# Designing a minibinder against a streptococcal DUF4352 protein

A loop methionine sits amid the binding site on the DUF4352 domain-containing protein from Streptococcus, a surface that also offers phenylalanines, polar loops and charged side chains.

Target sequence: MVFDKQAEYTITNVEWTDERNDFDETNPDKVLKVTYNVKNLSDSDLAVGVDIDLFVGGNKMETYPNTNTMGSISPGRSMEGAVQHFGVKGNGKLELEIKPFAAFNEKPAIVAFDAP

Starting binder, a helical design of 94 residues: SEEEFSEEVFEEFMDKLAEFILNFRGEVLKLIAKKKKKKARKLIKKFVKLLQKFVDIFTKKFKDSLGEEQAKEIGKILQFLEDVVFELIERLKQ

Here is the predicted structure of the unmutated complex.
């Protein structure tokens, strides 16, 4: 997924995990782990950790804290193996909405996928 | 590639900051649960700097569009971060 002069995202893996954070109070049915690469195509630092959302059956799932990547990428640099987890409740079509933090005026890119 | 300020842009920014803070809280709590207190303290220090960086980037980008109301809302999100950091530091003292 390419956001011109902003960023390029590549989803490299999607899997269910049994890992749990005992302090998380959301109590999801399942936890989805998303692994991705990000390239900063802009001339500003790019935030990592708030650029991907999961929708299940049209409903937004909450981020599940489980050693998720939080950081920034300098202009022209890349980060490989970034991770975000989501607590999944309910059933339905699985979609990732991807939008760089700095791309406020753009619509998110939508990536539909089958359950792993 | 000219970005325009709007209330929708500001609301999205504030929502993303709040989400970032909540994710940070959850990550530190996990480190505390695993008895990795040094890593938890390092993450707190790093995250405070990271969040301030992105507030600065946003405010510099839209400096001519941000008024008193937006400054007040940014102050509230920074206070939220301080409250979360205080909570986490109190847990680390236990």
């Amino acid at each position: 997924m390419v956001f011109d002069k902003q960023a390029e995202y590549t989803i490299t893996n999607v899997e269910w995990t049994d890992e749990r954070n005992d302090f998380d109070e959301t109590n999801p049915d399942k936890v989805l782990k998303v692994t991705y690469n990000v390239k900063n195509l802009s001339d500003s630092d790019l935030a990592v950790g708030v650029d991907i959302d999961l929708f299940v059956g049209g409903n937004k799932m909450e981020t599940y804290p489980n050693t998720n990547t939080m950081g920034s990428i300098s202009p022209g640099r890349s980060m490989e193996g970034a991770v975000q987890h989501f607590g999944v409740k309910g059933n339905g079509k699985l979609e990732l909405e991807i939008k760089p933090f700095a791309a406020f005026n753009e619509k998110p890119a939508i990536v539909a996928f089958d359950a792993p | 590639s000219e970005e325009e300020f709007s209330e929708e842009v500001f609301e999205e920014f504030m929502d993303k900051l709040a989400e970032f803070i909540l994710n940070f809280r959850g990550e530190v709590l996990k480190l505390i649960a695993k008895k990795k207190k040094k890593k938890a303290r390092k993450l707190i220090k790093k995250f405070v700097k990271l969040l301030q960086k992105f507030v600065d980037i946003f405010t510099k980008k839209f400096k001519d569009s941000l008024g008193e109301e937006q400054a007040k809302e940014i102050g509230k999100i920074l206070q939220f971060l301080e409250d979360v950091v205080f909570e986490l530091i109190e847990r680390l003292k236990q």

That methionine is target M70. Below, target residues are always marked as such, and all others belong to the binder. Each variant is compared with the parent sequence, the best design so far. All structures and binding effects are computed, with no experimental measurement behind them.

## E4->V and K30->R

What follows from valine in the opening loop and arginine in helix 1? Predicted affinity rises, and this variant becomes the parent sequence. R30 keeps lysine's contacts with target N21 and N66 and adds a hydrogen bond to target T67, plausibly because arginine offers more donors. V4 retains the backbone hydrogen bond to target N105. Neither substitution is tested alone.

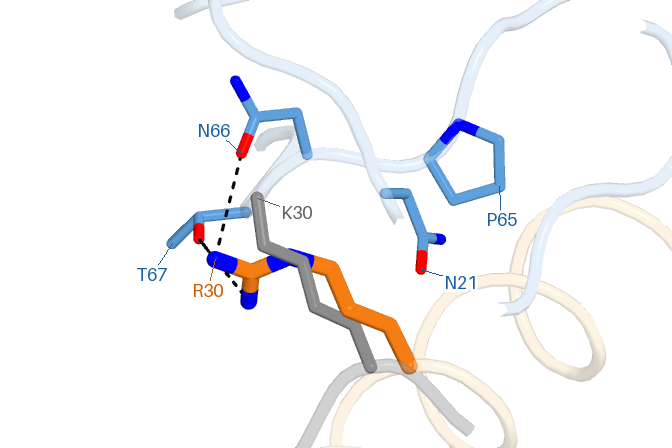
K30->R beside target N21, N66 and T67, with the old side chain gray, the new one orange and target residues blue. The close-ups each come from a single predicted structure, whose polar contacts are dashed; the text follows the consensus of the predictions, so the two can differ.

## G26->L and K61->R

How do leucine in helix 1 and arginine in helix 2 fare? The pair is predicted to weaken binding. Both positions previously only graze the target; now L26 rests against target F23, D24 and P65, and R61 hydrogen-bonds to the backbone of target A102. Elsewhere, K16 leaves target F101 and E19 loses its salt bridge to target K60, which may outweigh the gains.

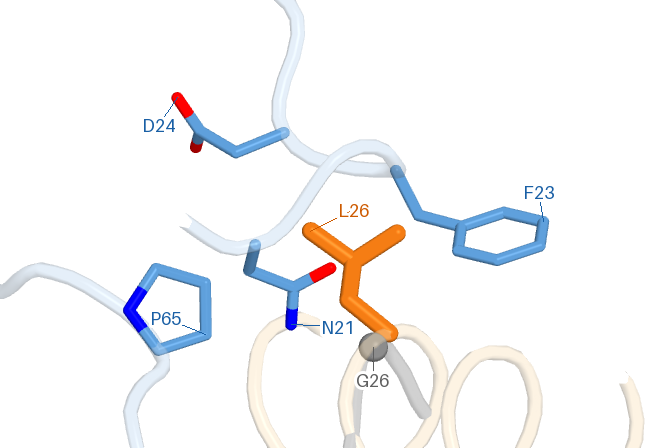
G26->L near target F23, D24 and P65, with the old binder laid onto the new pose.

## R30->Q and K53->L

What if both positive side chains become neutral? Predicted affinity falls. Q30 still hydrogen-bonds to target N66 and T67, but L53 in helix 2 gives up lysine's salt bridge to target D45 and hydrogen bond to target S72. F13 also leaves target F104, so the cause is uncertain.

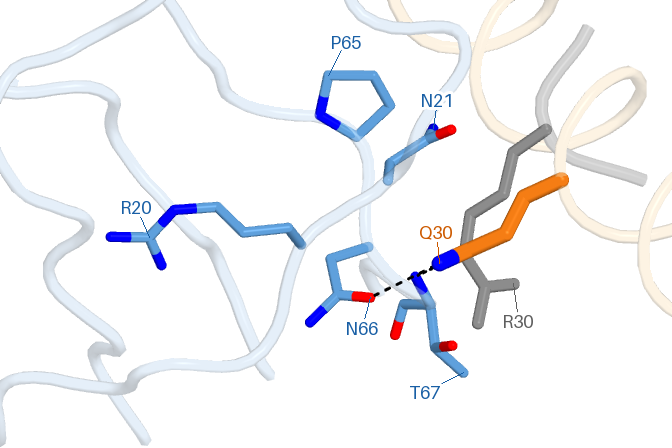
R30->Q beside target N21, N66 and T67.

## F20->L and N23->T

Does the middle of helix 1 suit leucine and threonine? The combination is computed to be unfavorable. L20 still reaches target V50 and M70 but misses target G49. T23 trades asparagine's contacts with target G49 and T63 for target P65, suggesting a looser fit around that glycine.

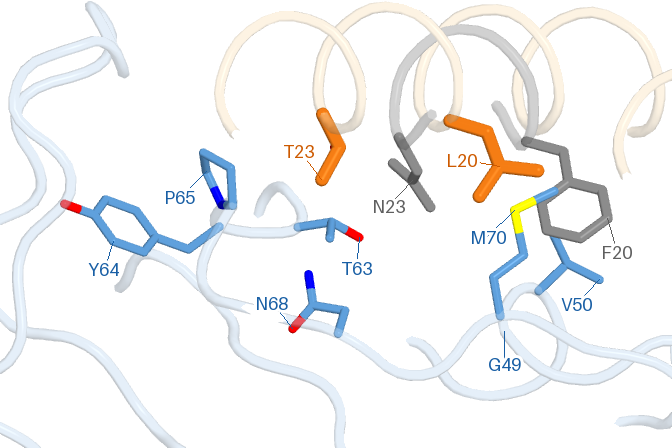
F20->L and N23->T among target G49, V50, T63, P65 and M70.

## F47->W and F62->H

Can other rings replace these helix 2 phenylalanines? Predicted affinity decreases sharply. W47 still meets target M70, and H62 target F104. However, E27 and L43 lose touch with target M70. Bulky tryptophan may displace its neighbors, or polar histidine may be a poor partner for a phenyl ring.

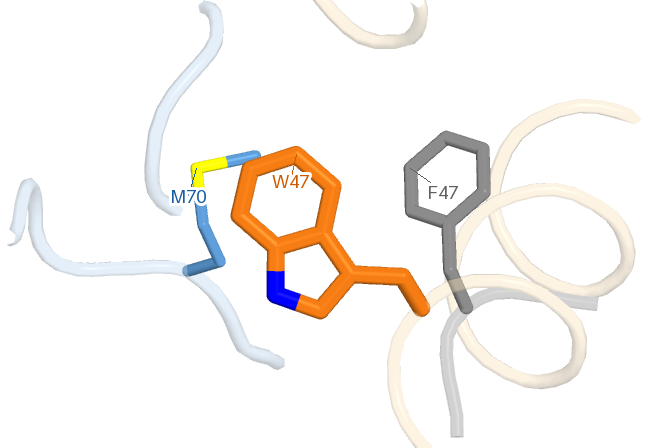
F47->W beside target M70.

## K16->E and R91->M

What comes of a charge reversal in helix 1 with methionine in helix 3? This is expected to reduce affinity greatly, and the complex cannot be modelled reliably. In the parent sequence, K16 forms a salt bridge with target D53 and contacts target V50 and F101, while R91 only brushes target F23. Repulsion between glutamate and target D53 is a plausible cause.

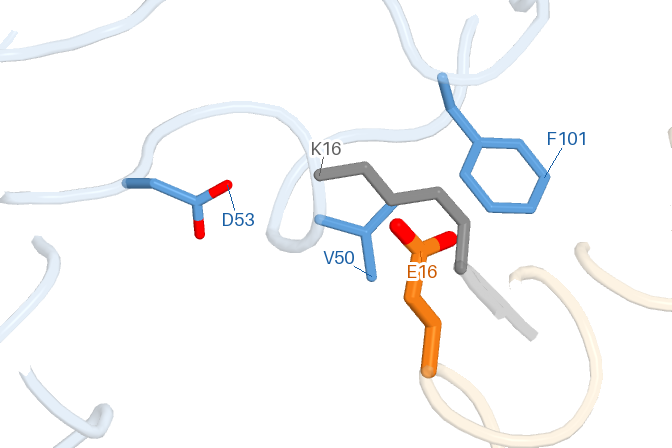
K16->E with target V50, D53 and F101.

## E27->L and R30->L

How does the target's polar loop receive leucines from helix 1? Predicted affinity falls steeply. E27 hydrogen-bonds to the backbone of target N66, T67 and N68, and R30 to target N66 and T67. The leucines keep some packing, but their side chains cannot make these bonds, probably leaving the loop's polar groups unsatisfied.

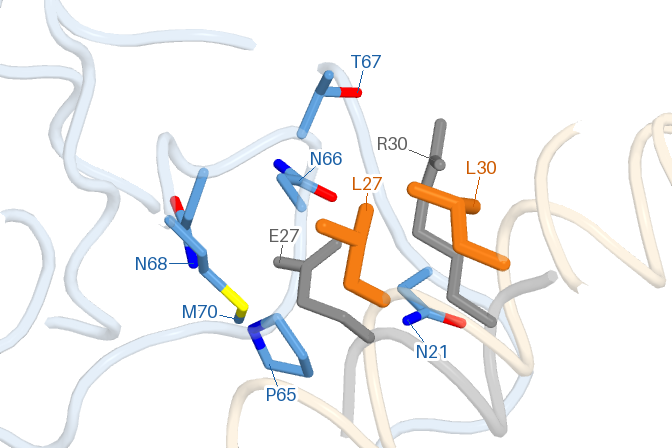
E27->L and R30->L along target N21, N66, T67, N68 and M70.

## F13->N and F62->I

Are these rings facing target F104 replaceable? Predicted affinity is about the same, and the parent sequence stays. N13 in helix 1 loses target F104 but keeps target F101 and hydrogen-bonds to the backbone of target A102. I62 still touches target F104, now joined by F5, which may compensate.

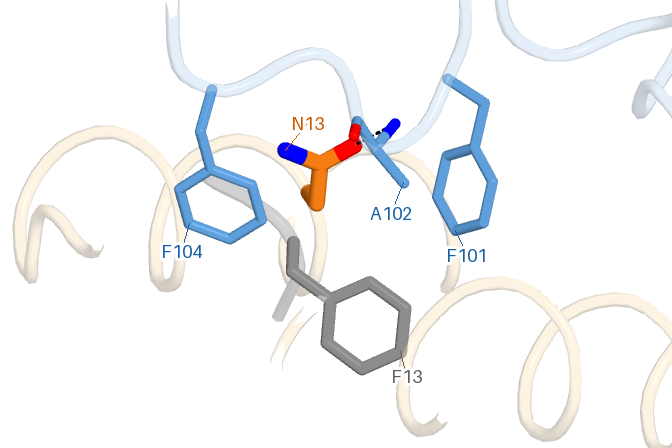
F13->N near target F101, A102 and F104.

## L50->F and R91->I

What happens with phenylalanine in helix 2 and isoleucine in helix 3? Together they are predicted to weaken binding severely. F50 adds target M70 to leucine's contact with target G71, while I91 has no lasting partner. Farther away, F13 leaves target F104 and K16 leaves target V50 and F101, so the larger ring may shift the binder's seating.

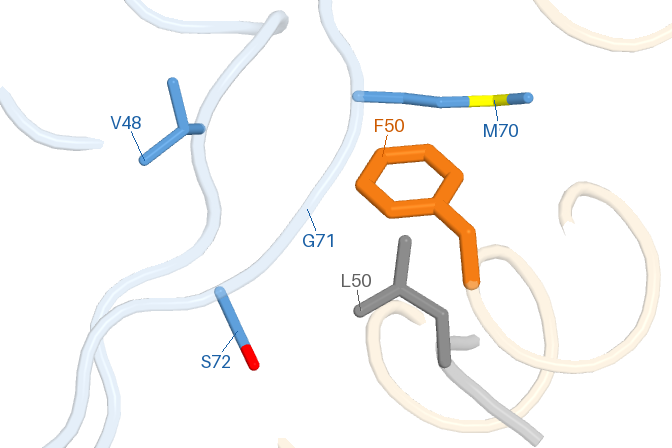
L50->F beside target M70, G71 and S72.

## E3->P and F20->D

What do proline in the opening loop and aspartate in helix 1 do? They are computed to be highly unfavorable, and no trustworthy bound arrangement emerges. E3 only skims the target, whereas F20 covers target G49, V50 and M70. Burying a charge on that nonpolar patch is the likelier problem, though proline may contribute.

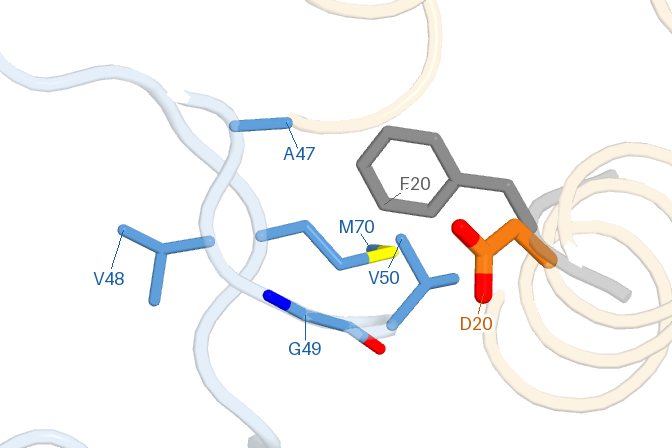
F20->D near target G49, V50 and M70, with the variant laid onto the earlier design's pose.

## F20->L and L50->H

How does L20 fare when paired with histidine? Predicted affinity hardly moves, so neither substitution is kept. L20 retains only target V50, but H50 adds packing and a backbone hydrogen bond at target M70, perhaps replacing what the phenylalanine supplied.

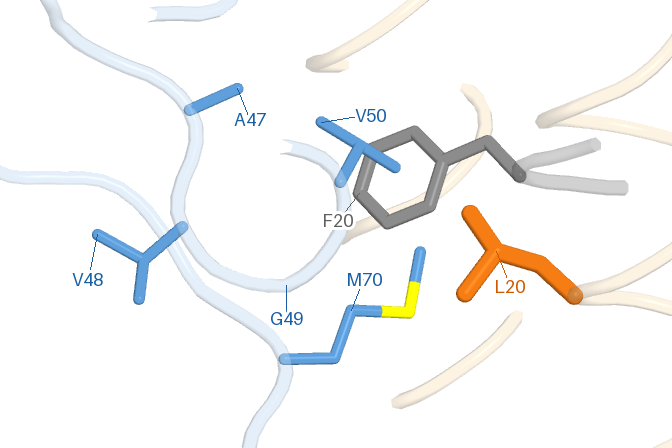
F20->L beside target G49, V50 and M70.

## G26->L and F54->M

And L26 alongside methionine in helix 2? This pair is expected to enhance affinity, and both substitutions enter the parent sequence. Unlike glycine, L26 covers target F23, D24 and P65, and its backbone hydrogen-bonds to target N21. M54 keeps target A47 and F101, exchanging target D45, L46 and S72 for target V50. Since L26 also appears in an unfavorable pair, its value may depend on its partner, or flexible M54 may supply the gain.

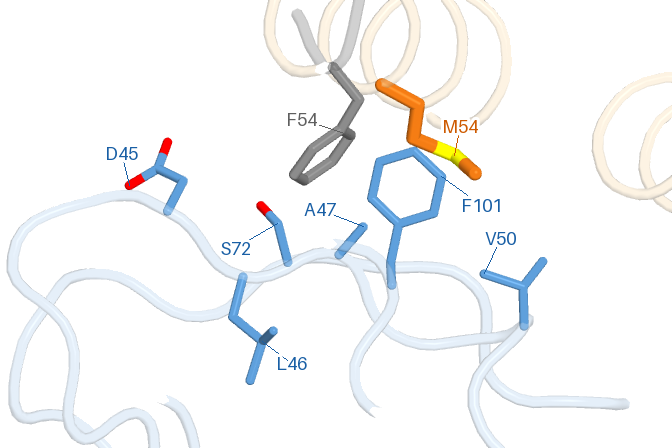
F54->M among target D45, A47, V50, S72 and F101.

## E19->R and N23->M

Do longer side chains here in helix 1 matter? Predicted affinity stays roughly level, and the parent sequence stands. R19 forms a salt bridge with target E62, which glutamate scarcely reaches, and M23 keeps asparagine's packing on target T63 and P65. Lost contacts, including F24 with target M70, may offset the bridge.

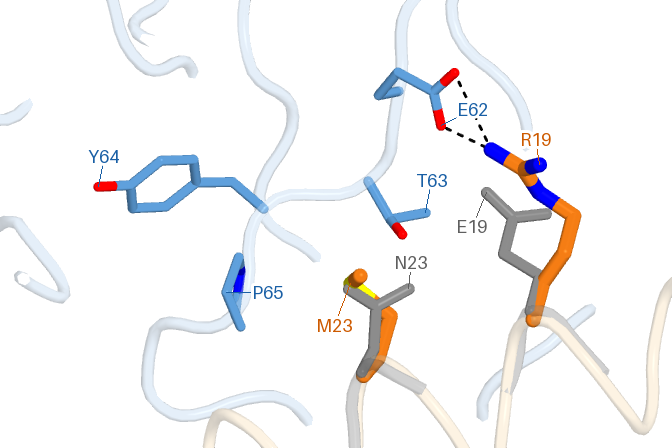
E19->R and N23->M near target E62, T63 and P65.

## L29->V and R30->H

What about shorter side chains farther along helix 1? Predicted affinity decreases. V29 still touches target F23. H30 keeps target N21 but lacks arginine's salt bridge to target E19 and hydrogen bond to target N66, suggesting that reach and charge matter here.

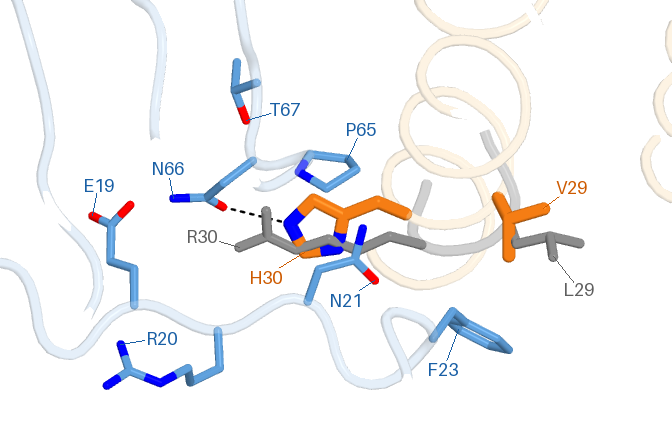
L29->V and R30->H near target E19, N21, F23 and N66.

## F24->Y and L26->M

How do tyrosine and methionine serve in helix 1? They are expected to reduce affinity. Y24 stays on target M70 and adds a hydrogen bond to the backbone of target N68, while M26 reproduces leucine's contacts. These local contacts do not explain the result, although F20 loses target G49 and E27 loses target M70.

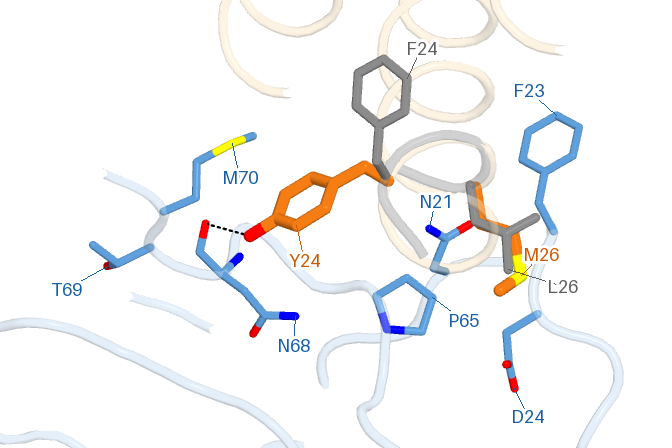
F24->Y and L26->M with target F23, P65, N68 and M70.

## L31->M and K61->R

Does this conservative pair make a difference? Computed affinity is essentially unchanged, and neither is carried forward. Position 31 in helix 1 makes no consistent target contact either way. R61 repeats lysine's hydrogen bond to the backbone of target A102 and its packing against target F104.

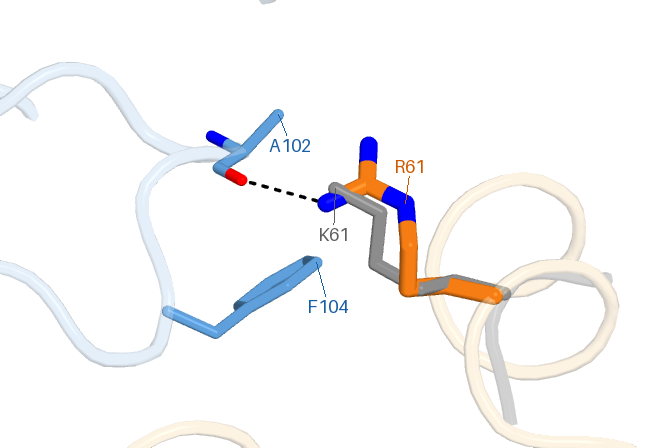
K61->R beside target A102 and F104.

## L17->M and K53->L

What if L53 comes with methionine in helix 1? The predicted effect is about neutral, leaving the parent sequence in place. L53 touches target D45 but loses lysine's polar bonds to target D45 and S72. M17 newly reaches target F101, possibly balancing that loss.

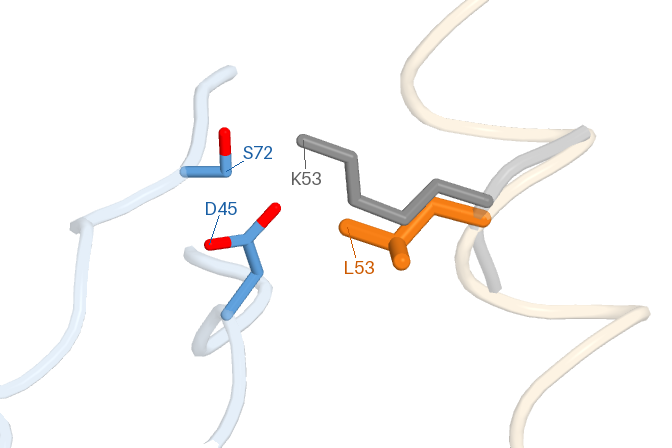
K53->L beside target D45 and S72.

## E27->F and I57->Q

What results from a ring in helix 1 and an amide in helix 2? Predicted affinity changes little, and the pair is not adopted. F27 lies against target N66 and T67 without glutamate's hydrogen bonds to target N68. Q57 swaps packing on target F101 and F104 for a hydrogen bond to the backbone of target D45. Glutamate thus appears replaceable in this setting, with R30 still present.

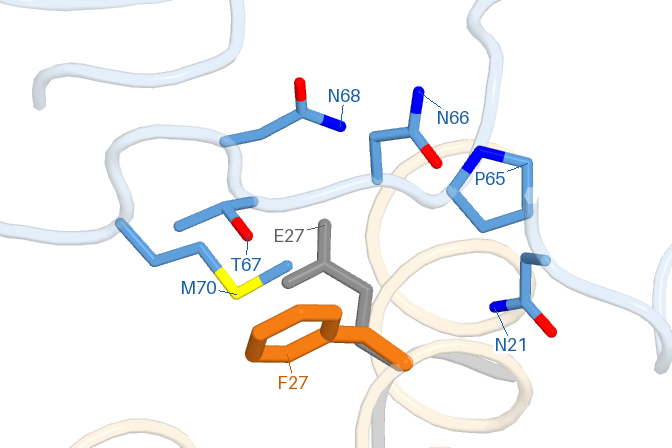
E27->F along target N66, T67 and N68.

## The final design and what the target wants

The best design carries E4->V, G26->L, K30->R and F54->M, a combination predicted to strengthen binding greatly over the start, with a confidently modelled interface.

Final sequence: SEEVFSEEVFEEFMDKLAEFILNFRLEVLRLIAKKKKKKARKLIKKFVKLLQKMVDIFTKKFKDSLGEEQAKEIGKILQFLEDVVFELIERLKQ

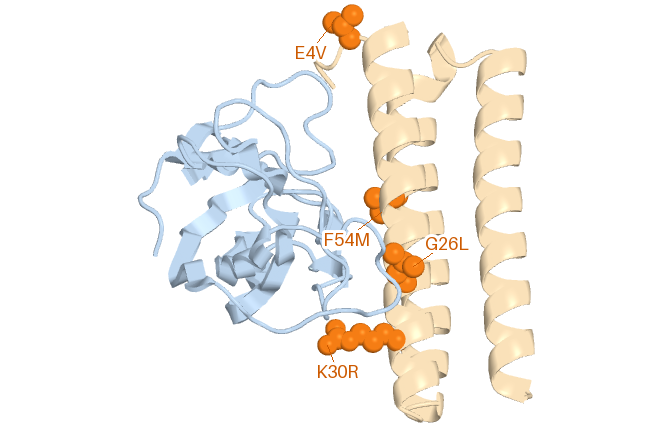
The final complex, with the target pale blue, the binder pale orange and side chains that differ from the start as orange spheres.

Because substitutions come in pairs, preferences at single positions are inferences. The predictions favor nonpolar cover for target M70 from F20, F24, F47 and L50, with M54 nearby on target A47, V50 and F101. They also favor hydrophobic packing on the target's phenylalanines: L26, L29 and A33 on target F23, and F13, I57, F58 and F62 around target F101 and F104, where some exchange is tolerated.

At the target's polar loops, the predictions favor long, positive R30, with glutamate a suitable neighbor at position 27. They argue against acidic residues at positions 16 and 20, leucines at both 27 and 30, and the pairs that bring bulkier W47 or F50 against target M70.